Biochemist: The target is an NAD(P)-dependent oxidoreductase from Pseudomonadota.

Target sequence: MNQQIKAGVIGLGAMGAPMALNLARKKLLQSVWNRSPGPARSVAAETGVSVASSPAHLARQCPVVLTCVSADSDLLEVIEQLLPGLQAGSVVLDTSTVSPATAQRANDSIQRAGGSFVDAPVSGGVEGAIHGRLSVMAGGDPADIERIRPVLEAISASVTHMGPVGSGQATKAVNQVIVGGIAEAVCEALALGEKLNLPSERLLQVLGAGAAGSWFLEHRGQSMLEDRFEKGFKLSLLLKDLRIIKSLARELDISMRVVEQAIDDYQELVDAGYGDNDISGLISLKRKPATEAG

Starting minibinder: RRDDDDDDDLSDLFSNFDDDDLDNDELRELFRALRSYFEANFDDGDDDDFDDDERYQLIILLVRIDARLEDNDDRRRRRRRRRR

Folding the sequences together gives this model.
Amino acid sequence: MNQQIKAGVIGLGAMGAPMALNLARKKLLQSVWNRSPGPARSVAAETGVSVASSPAHLARQCPVVLTCVSADSDLLEVIEQLLPGLQAGSVVLDTSTVSPATAQRANDSIQRAGGSFVDAPVSGGVEGAIHGRLSVMAGGDPADIERIRPVLEAISASVTHMGPVGSGQATKAVNQVIVGGIAEAVCEALALGEKLNLPSERLLQVLGAGAAGSWFLEHRGQSMLEDRFEKGFKLSLLLKDLRIIKSLARELDISMRVVEQAIDDYQELVDAGYGDNDISGLISLKRKPATEAG
Amino acid sequence: RRDDDDDDDLSDLFSNFDDDDLDNDELRELFRALRSYFEANFDDGDDDDFDDDERYQLIILLVRIDARLEDNDDRRRRRRRRRR
């Protein structure tokens, strides 16, 4: 019955900090916590909210606990730390990107403590988080999603409910299959175009006008041909997501040949020290002579 | 060569955000420049173990610019209603 739902935020990195700030702008932020205390103090100084002494302390105060962390193990650790303070009827809203299996494990722990869990990975990057206009792919009970809708709306332009817990992460995984496949095809094709001495600007325009077009070609095509691999979506992070997909495909008995090729290629780039480059850095590998590609 | 474009510019922006001389086009241009700098120098999604004051000050500044643009749009809508 309480009309004002407030959230605490656990995890104040590049995505979590702007989420917390946007919640504060809408007067929906109650408290923050981060493993490294500096980020929490910075957000607290900006917003006037309290820094919780622990995840459990935050969970006692906040009917919504928004988590935004980097890896599956980080999420499970934070869940364990918040459980002693979790209130009956509270919702843990996880915006991290983790495997569907990890989302299910988190859900099991939260439900045993009397709470609800919503897996809600996002797209839109740091800029989307800053504007409060992320795309949320949510898994969970529709009633829980409806209860926390003001919190979701403070950080997002859209919320799409994909099914029960785990469905948000599964949707993100499907997205990353396509991203990996597009990167492979585009990088290989542009390397071919270079070997054929095709005029690069006209090539990108022609390709972008038809079925070969993609967001990736449009926003990375020119920079790839100019050997600029600005930080954007780190290829090491795509590699992590692709390995999650490979494990999921094995459990489902699905052949994922495009994913397997992308894993091999991106692993080679990581091994060469290029893991922090944008996923478009793949074109450097595609330019290598076939005799060196072994 | 890192003479003029780095920490001094960011420090000035952190301390001087309340300057009302920037119009909306200048604010959008500043936002794009700062966003590009952030993406070039800081990782997406690497959140738990990082304690970089520059990173957090930049995120705070970017959110402040976005908020200023939203407030300016609201003020323009109110002025147009009053001219009727």

Structural biologist: Every structure here is a prediction, and computation also decides whether a change strengthens, weakens or maintains binding.

Biochemist: What does D66→A do in the binder's third helix?

Structural biologist: It is predicted to be beneficial. D66 forms a salt bridge with the target's R25 and a hydrogen bond with its H131. Alanine gives up both but still rests against H131. Those bonds may not repay the cost of partly burying a charge, and alanine also suits a helix better. This variant becomes the parent sequence.

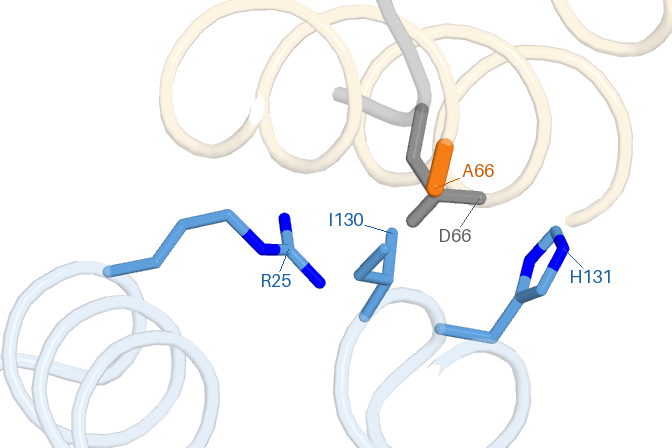
D66→A beside target R25, I130 and H131, with the old side chain in gray, the new one in orange and target residues in blue. These views use one predicted model apiece and draw its polar contacts as dashes; the discussion ignores those that don't recur across predictions.

Biochemist: What about V63→M, a turn earlier in that helix?

Structural biologist: That is predicted to be strongly deleterious. V63 nestles among the target's P18, L21 and I130, whereas the methionine variant cannot be placed reliably on the target. Both residues are hydrophobic, so the difference may lie in shape, with compact valine fitting better than a long, flexible chain. The parent sequence stays.

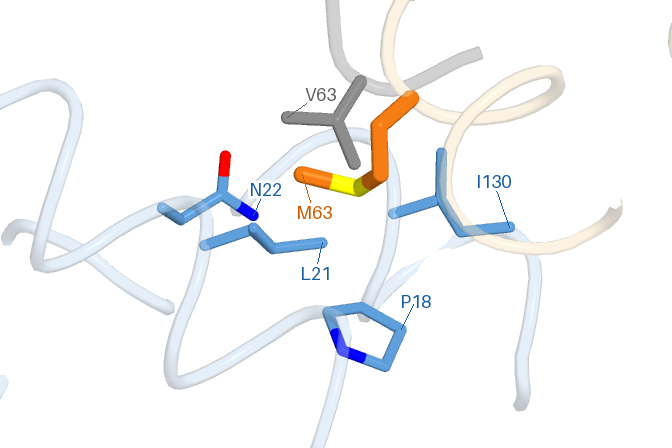
V63→M with target P18, L21, N22 and I130.

Biochemist: And D47→P, in the loop before the third helix?

Structural biologist: The predicted effect is neutral. D47 only grazes target V69 and S70, and proline makes no lasting contact. The binder shifts and its F50 leaves target A14, at no evident net cost. The mutation is not kept.

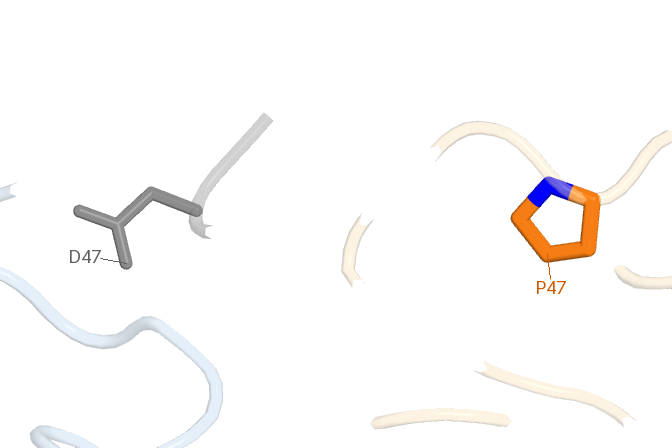
D47→P, with the old binder overlaid on the new pose and no target residue near enough to draw.

Biochemist: How do R35→A and E39→Y in the second helix fare together with V63→Y?

Structural biologist: They are predicted to be highly deleterious, and are dropped. In the parent sequence, R35 makes a salt bridge with target E127, E39 lies against target K231 and near E127's like charge, and V63 fills its hydrophobic site. The variant has no dependable binding arrangement. A polar tyrosine ring could be awkward at 63, but the blame cannot be divided among the three.

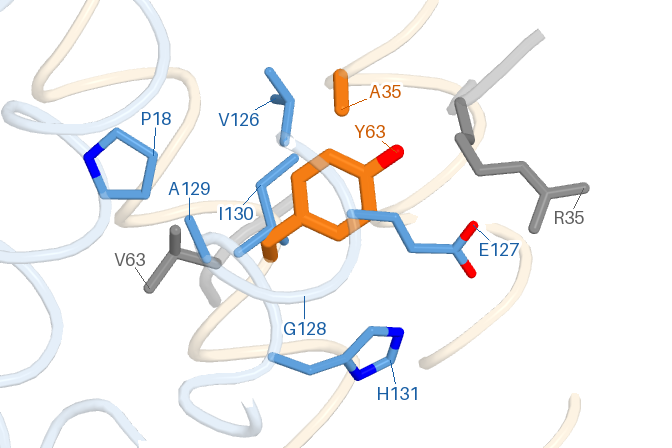
V63→Y and R35→A, with the variant overlaid on the earlier design's pose, near target P18, E127, I130 and H131.

Biochemist: What happens with D53→N, I60→Y and V63→F, all in the third helix?

Structural biologist: This combination is predicted to be neutral. N53 loses a faint contact with target S42. Y60 keeps isoleucine's contacts with target L21 and E46, and adds hydrogen bonds to S42 and the backbone of V43. F63 leaves the target's P18 and I130 to lie against L21, N22 and R25. The binder's D48 also gains bonds to target N34 and R35. So a large residue can be accommodated at 63 in this company, perhaps because gains offset losses. We keep the parent sequence.

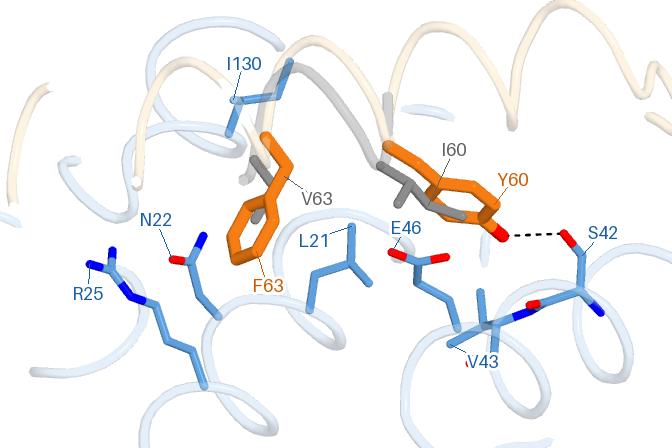
I60→Y and V63→F among target L21, N22, R25, S42, V43 and E46.

Biochemist: How about two conservative mutations in that helix, D52→E and I59→L?

Structural biologist: The pair is predicted to be beneficial. The longer E52 reaches target P39, which aspartate does not. L59 retains isoleucine's contact with target P18 and adds I130, linking two hydrophobic parts of the site. As the binder shifts, its E39 moves away from the like-charged target E127, while its F50 loses target A14. Either mutation could be responsible, and both enter the parent sequence.

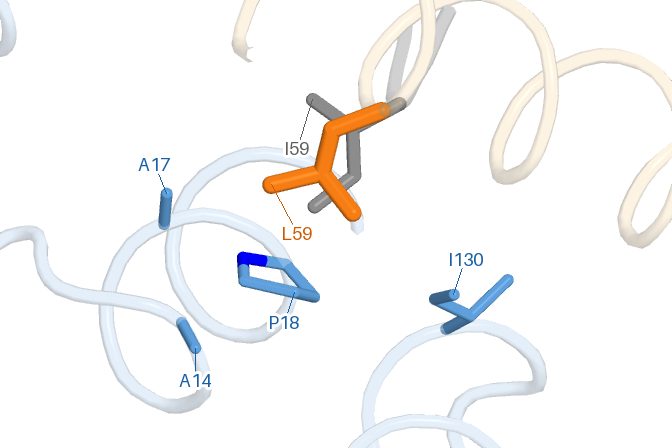
I59→L with target A14, A17, P18 and I130.

Biochemist: What comes of D44→R, E52→V and R64→S?

Structural biologist: Together they are predicted to be deleterious. Loop position 44 stays clear of the target with either residue, and V52 still touches target P39 while adding G38. Serine at 64, however, loses arginine's salt bridge to target E46. That is the likeliest cost, though valine is also a poorer helix former than glutamate. None is retained.

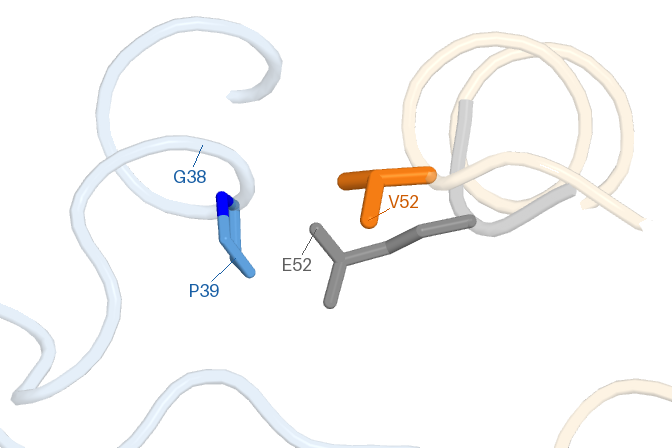
E52→V beside target G38 and P39.

Biochemist: And D44→E with L59→W?

Structural biologist: The prediction is strongly deleterious, so the parent sequence stands. D44 has no stable partner on the target, while L59 sits between its P18 and I130. With both mutated, no convincing complex emerges. Tryptophan is plausibly too bulky for leucine's space, although it is not tested alone.

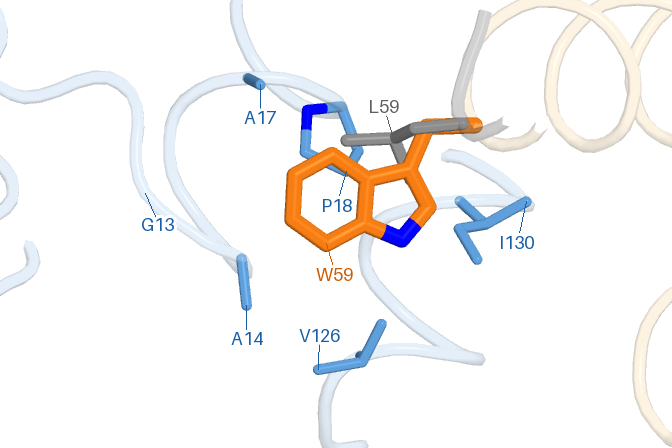
L59→W with target A14, A17, P18, V126 and I130.

Biochemist: What about F42→M in the loop, with L62→F in the third helix?

Structural biologist: This variant is predicted to be severely deleterious and is set aside. The backbone of F42 hydrogen-bonds to target K231, whereas M42 lies against target A14 and V126. F62 touches target I130, as leucine does. The binder repositions: its D51 gains target S36 and P39, but its F31 loses I130, its E52 loses P39, and its E39 again approaches E127's negative charge. That rearrangement may be the cost, but I cannot assign it to either mutation.

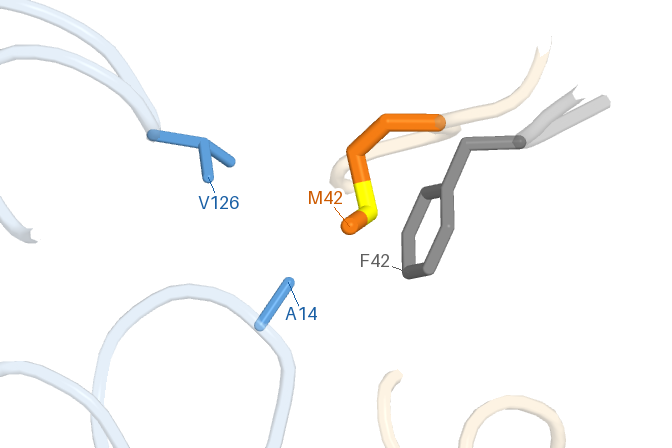
F42→M, with the old binder overlaid on the new pose, near target A14 and V126.

Biochemist: How does the binder take E52→K, Y56→F and A66→L?

Structural biologist: They are predicted to be strongly deleterious as a set. K52 lets go of target P39. F56 keeps tyrosine's contacts with target A17, P39 and S42 and adds V43, but lacks the hydroxyl that bonds to the backbone of L12. L66 touches target I130 as well as H131. The binder shifts, bringing its D44 to target V126 and its D46 into a salt bridge with K234, but also its E39 close to E127. The lost hydrogen bond and the extra bulk at 66 are both suspects. Nothing carries forward.

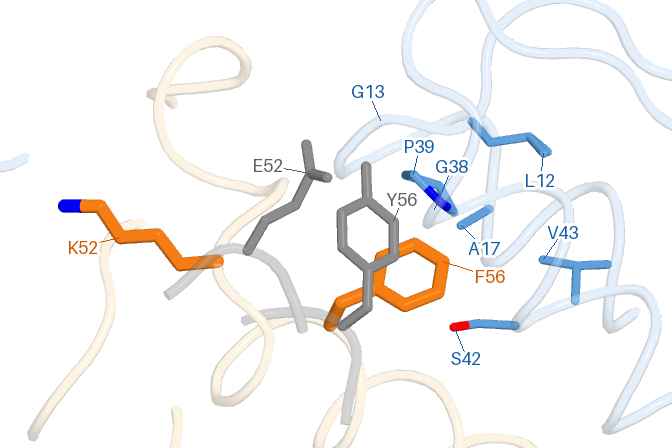
Y56→F and E52→K with target L12, A17, P39, S42 and V43.

Biochemist: What does R35→F do by itself?

Structural biologist: It is predicted to be beneficial. Arginine lies along target E127 and forms a salt bridge with it. Phenylalanine gives up the bridge, still covers E127 and reaches I130, while the binder's F31 also gains contact with E127. An exposed ion pair competes with water, so extending the nonpolar cover around target I130 is probably worth more. F35 joins the parent sequence.

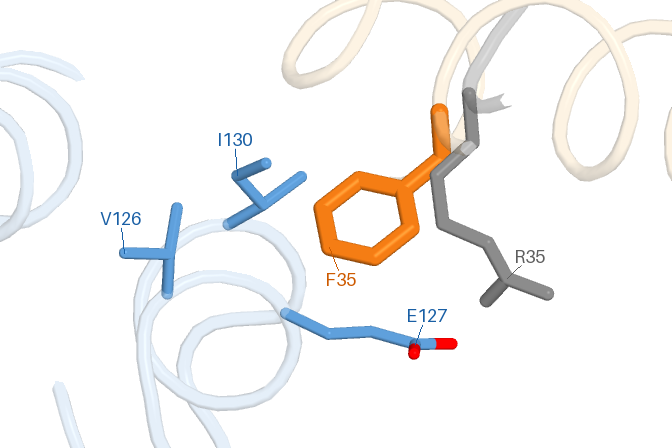
R35→F beside target V126, E127 and I130.

Biochemist: And A66→I with E70→I?

Structural biologist: A strongly deleterious effect is predicted. A66 now touches target I130 and H131, yet the larger isoleucine touches only H131. Position 70 trades a marginal contact with target K26 for one with R25. Elsewhere, the binder's E52 loses target P39, and its I60 exchanges L21 for S42. Bulk at 66 may unseat the helix, as the variant with leucine also hints, but losing an acid near the target's basic residues could matter too. We keep A66 and E70.

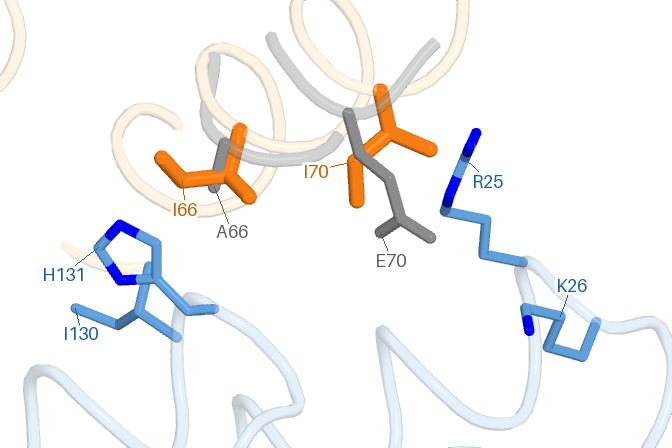
A66→I and E70→I with target R25, K26, I130 and H131.

Biochemist: What about F42→W and G45→T in the loop, plus E54→D in the third helix?

Structural biologist: These are predicted to be beneficial. F42 has no persistent target contact in the current parent sequence, while tryptophan reaches target A14. Positions 45 and 54 stay off the target before and after. The binder's F38 also gains target V126, and its D43 forms a salt bridge with K234. The broad ring may help seat the loop, but M42 also reached A14 in a variant that fared poorly, so that contact is no guarantee. All three are carried forward, with the credit unresolved.

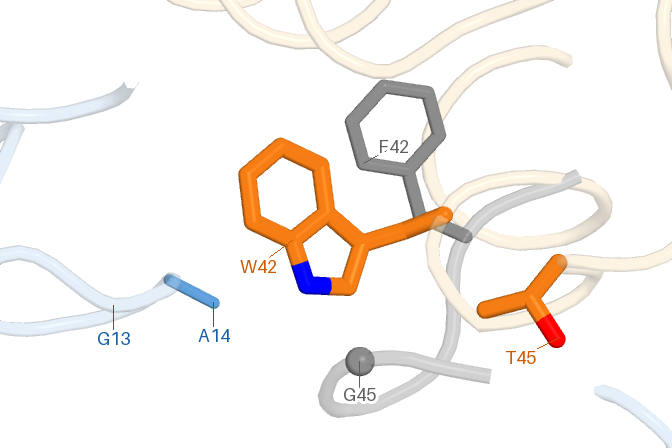
F42→W and G45→T near target G13 and A14.

Biochemist: How do D8→R in the first helix and the loop mutations F17→M and D44→R turn out?

Structural biologist: They are predicted to be neutral. None of these positions engages the target with either residue, which probably explains why even two charge reversals are tolerated. The parent sequence is unchanged.

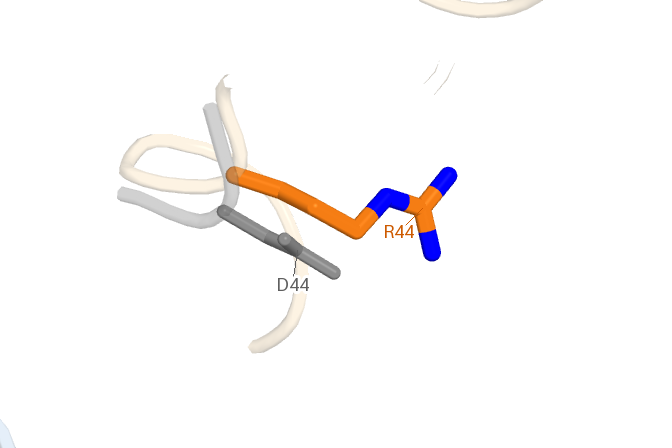
D44→R, with no target residue close enough to draw.

Biochemist: And the binder mutations D25→R, D46→E and L69→I?

Structural biologist: This set is also predicted to be neutral, and is not adopted. The positions lie in the second helix, the loop and the third helix, respectively, and neither old nor new side chains hold a contact with the target.

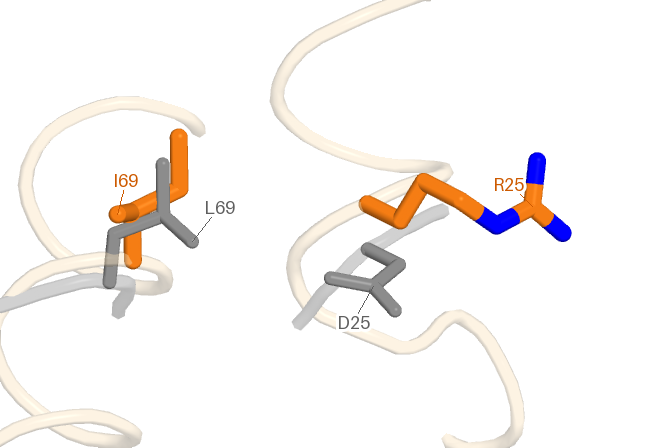
D25→R and L69→I, with no target residue within drawing range.

Biochemist: What does S36→E do in the second helix?

Structural biologist: The prediction is neutral. Although the target's K231 is in the vicinity, neither serine nor glutamate forms a lasting interaction, so the added charge apparently goes unused. Serine stays.

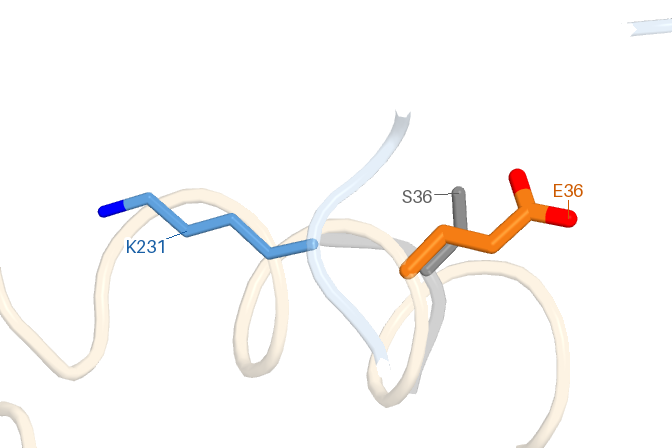
S36→E near target K231.

Biochemist: What about D12→A, L34→A and E39→N?

Structural biologist: Their combined effect is predicted to be neutral. Binder positions 12 and 34 make no regular contact with the target in either form. N39 rests against target K231, like glutamate, and adds a hydrogen bond to its backbone. That bond may merely replace the attraction between opposite charges. The parent sequence is retained.

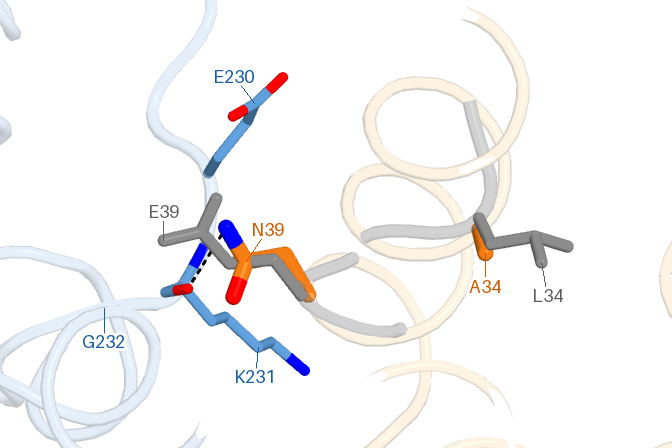
E39→N and L34→A with target E230, K231 and G232.

Biochemist: Which design comes out best overall?

Structural biologist: The one carrying R35→F, F42→W, G45→T, D52→E, E54→D, I59→L and D66→A. It is predicted to bind far better than the starting design, and its interface is modelled with confidence.

Final sequence: RRDDDDDDDLSDLFSNFDDDDLDNDELRELFRALFSYFEANWDDTDDDDFDEDDRYQLLILLVRIAARLEDNDDRRRRRRRRRR

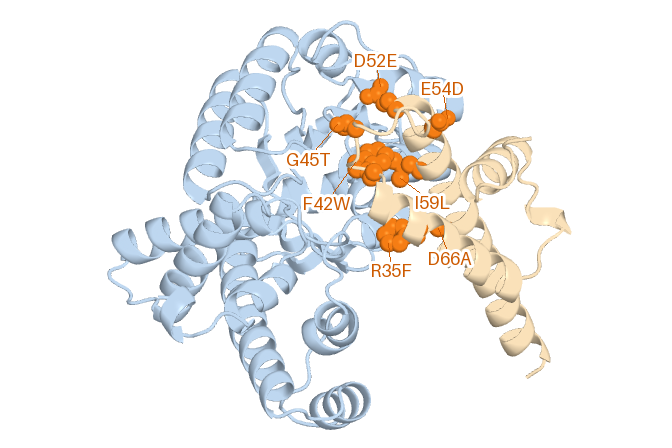
The whole final complex, with the target in pale blue, the binder in pale orange and side chains that differ from the start as orange spheres.

Biochemist: So what does this target want from a binder?

Structural biologist: The predictions favor a closely fitted hydrophobic surface over the target's P18, L21 and I130. The binder's third helix supplies it through medium-sized aliphatic residues at 59, 60 and 62, a compact valine at 63 and a small alanine at 66. Its Y56 offers both a ring and a hydroxyl for the backbone of target L12. Aromatic residues at binder positions 31, 35 and 38 cover the target's V126, E127, I130 and H131, and W42 extends the contact to A14.

Around the edge, the favored design pairs binder R32 with target E127, D43 with K234, R64 with E46 and E70 with R25, while binder E52 rests against target P39. Salt bridges are not always the best choice, though: the clearest single-mutation gains replace them with nonpolar residues at 35 and 66.

The predictions argue against methionine at 63. Less certainly, since these mutations come in groups, they discourage tryptophan at 59, tyrosine at 63, phenylalanine at 62, bulky residues at 66, and removing Y56's hydroxyl or R64's charge. Mutations confined to positions away from the interface make little predicted difference.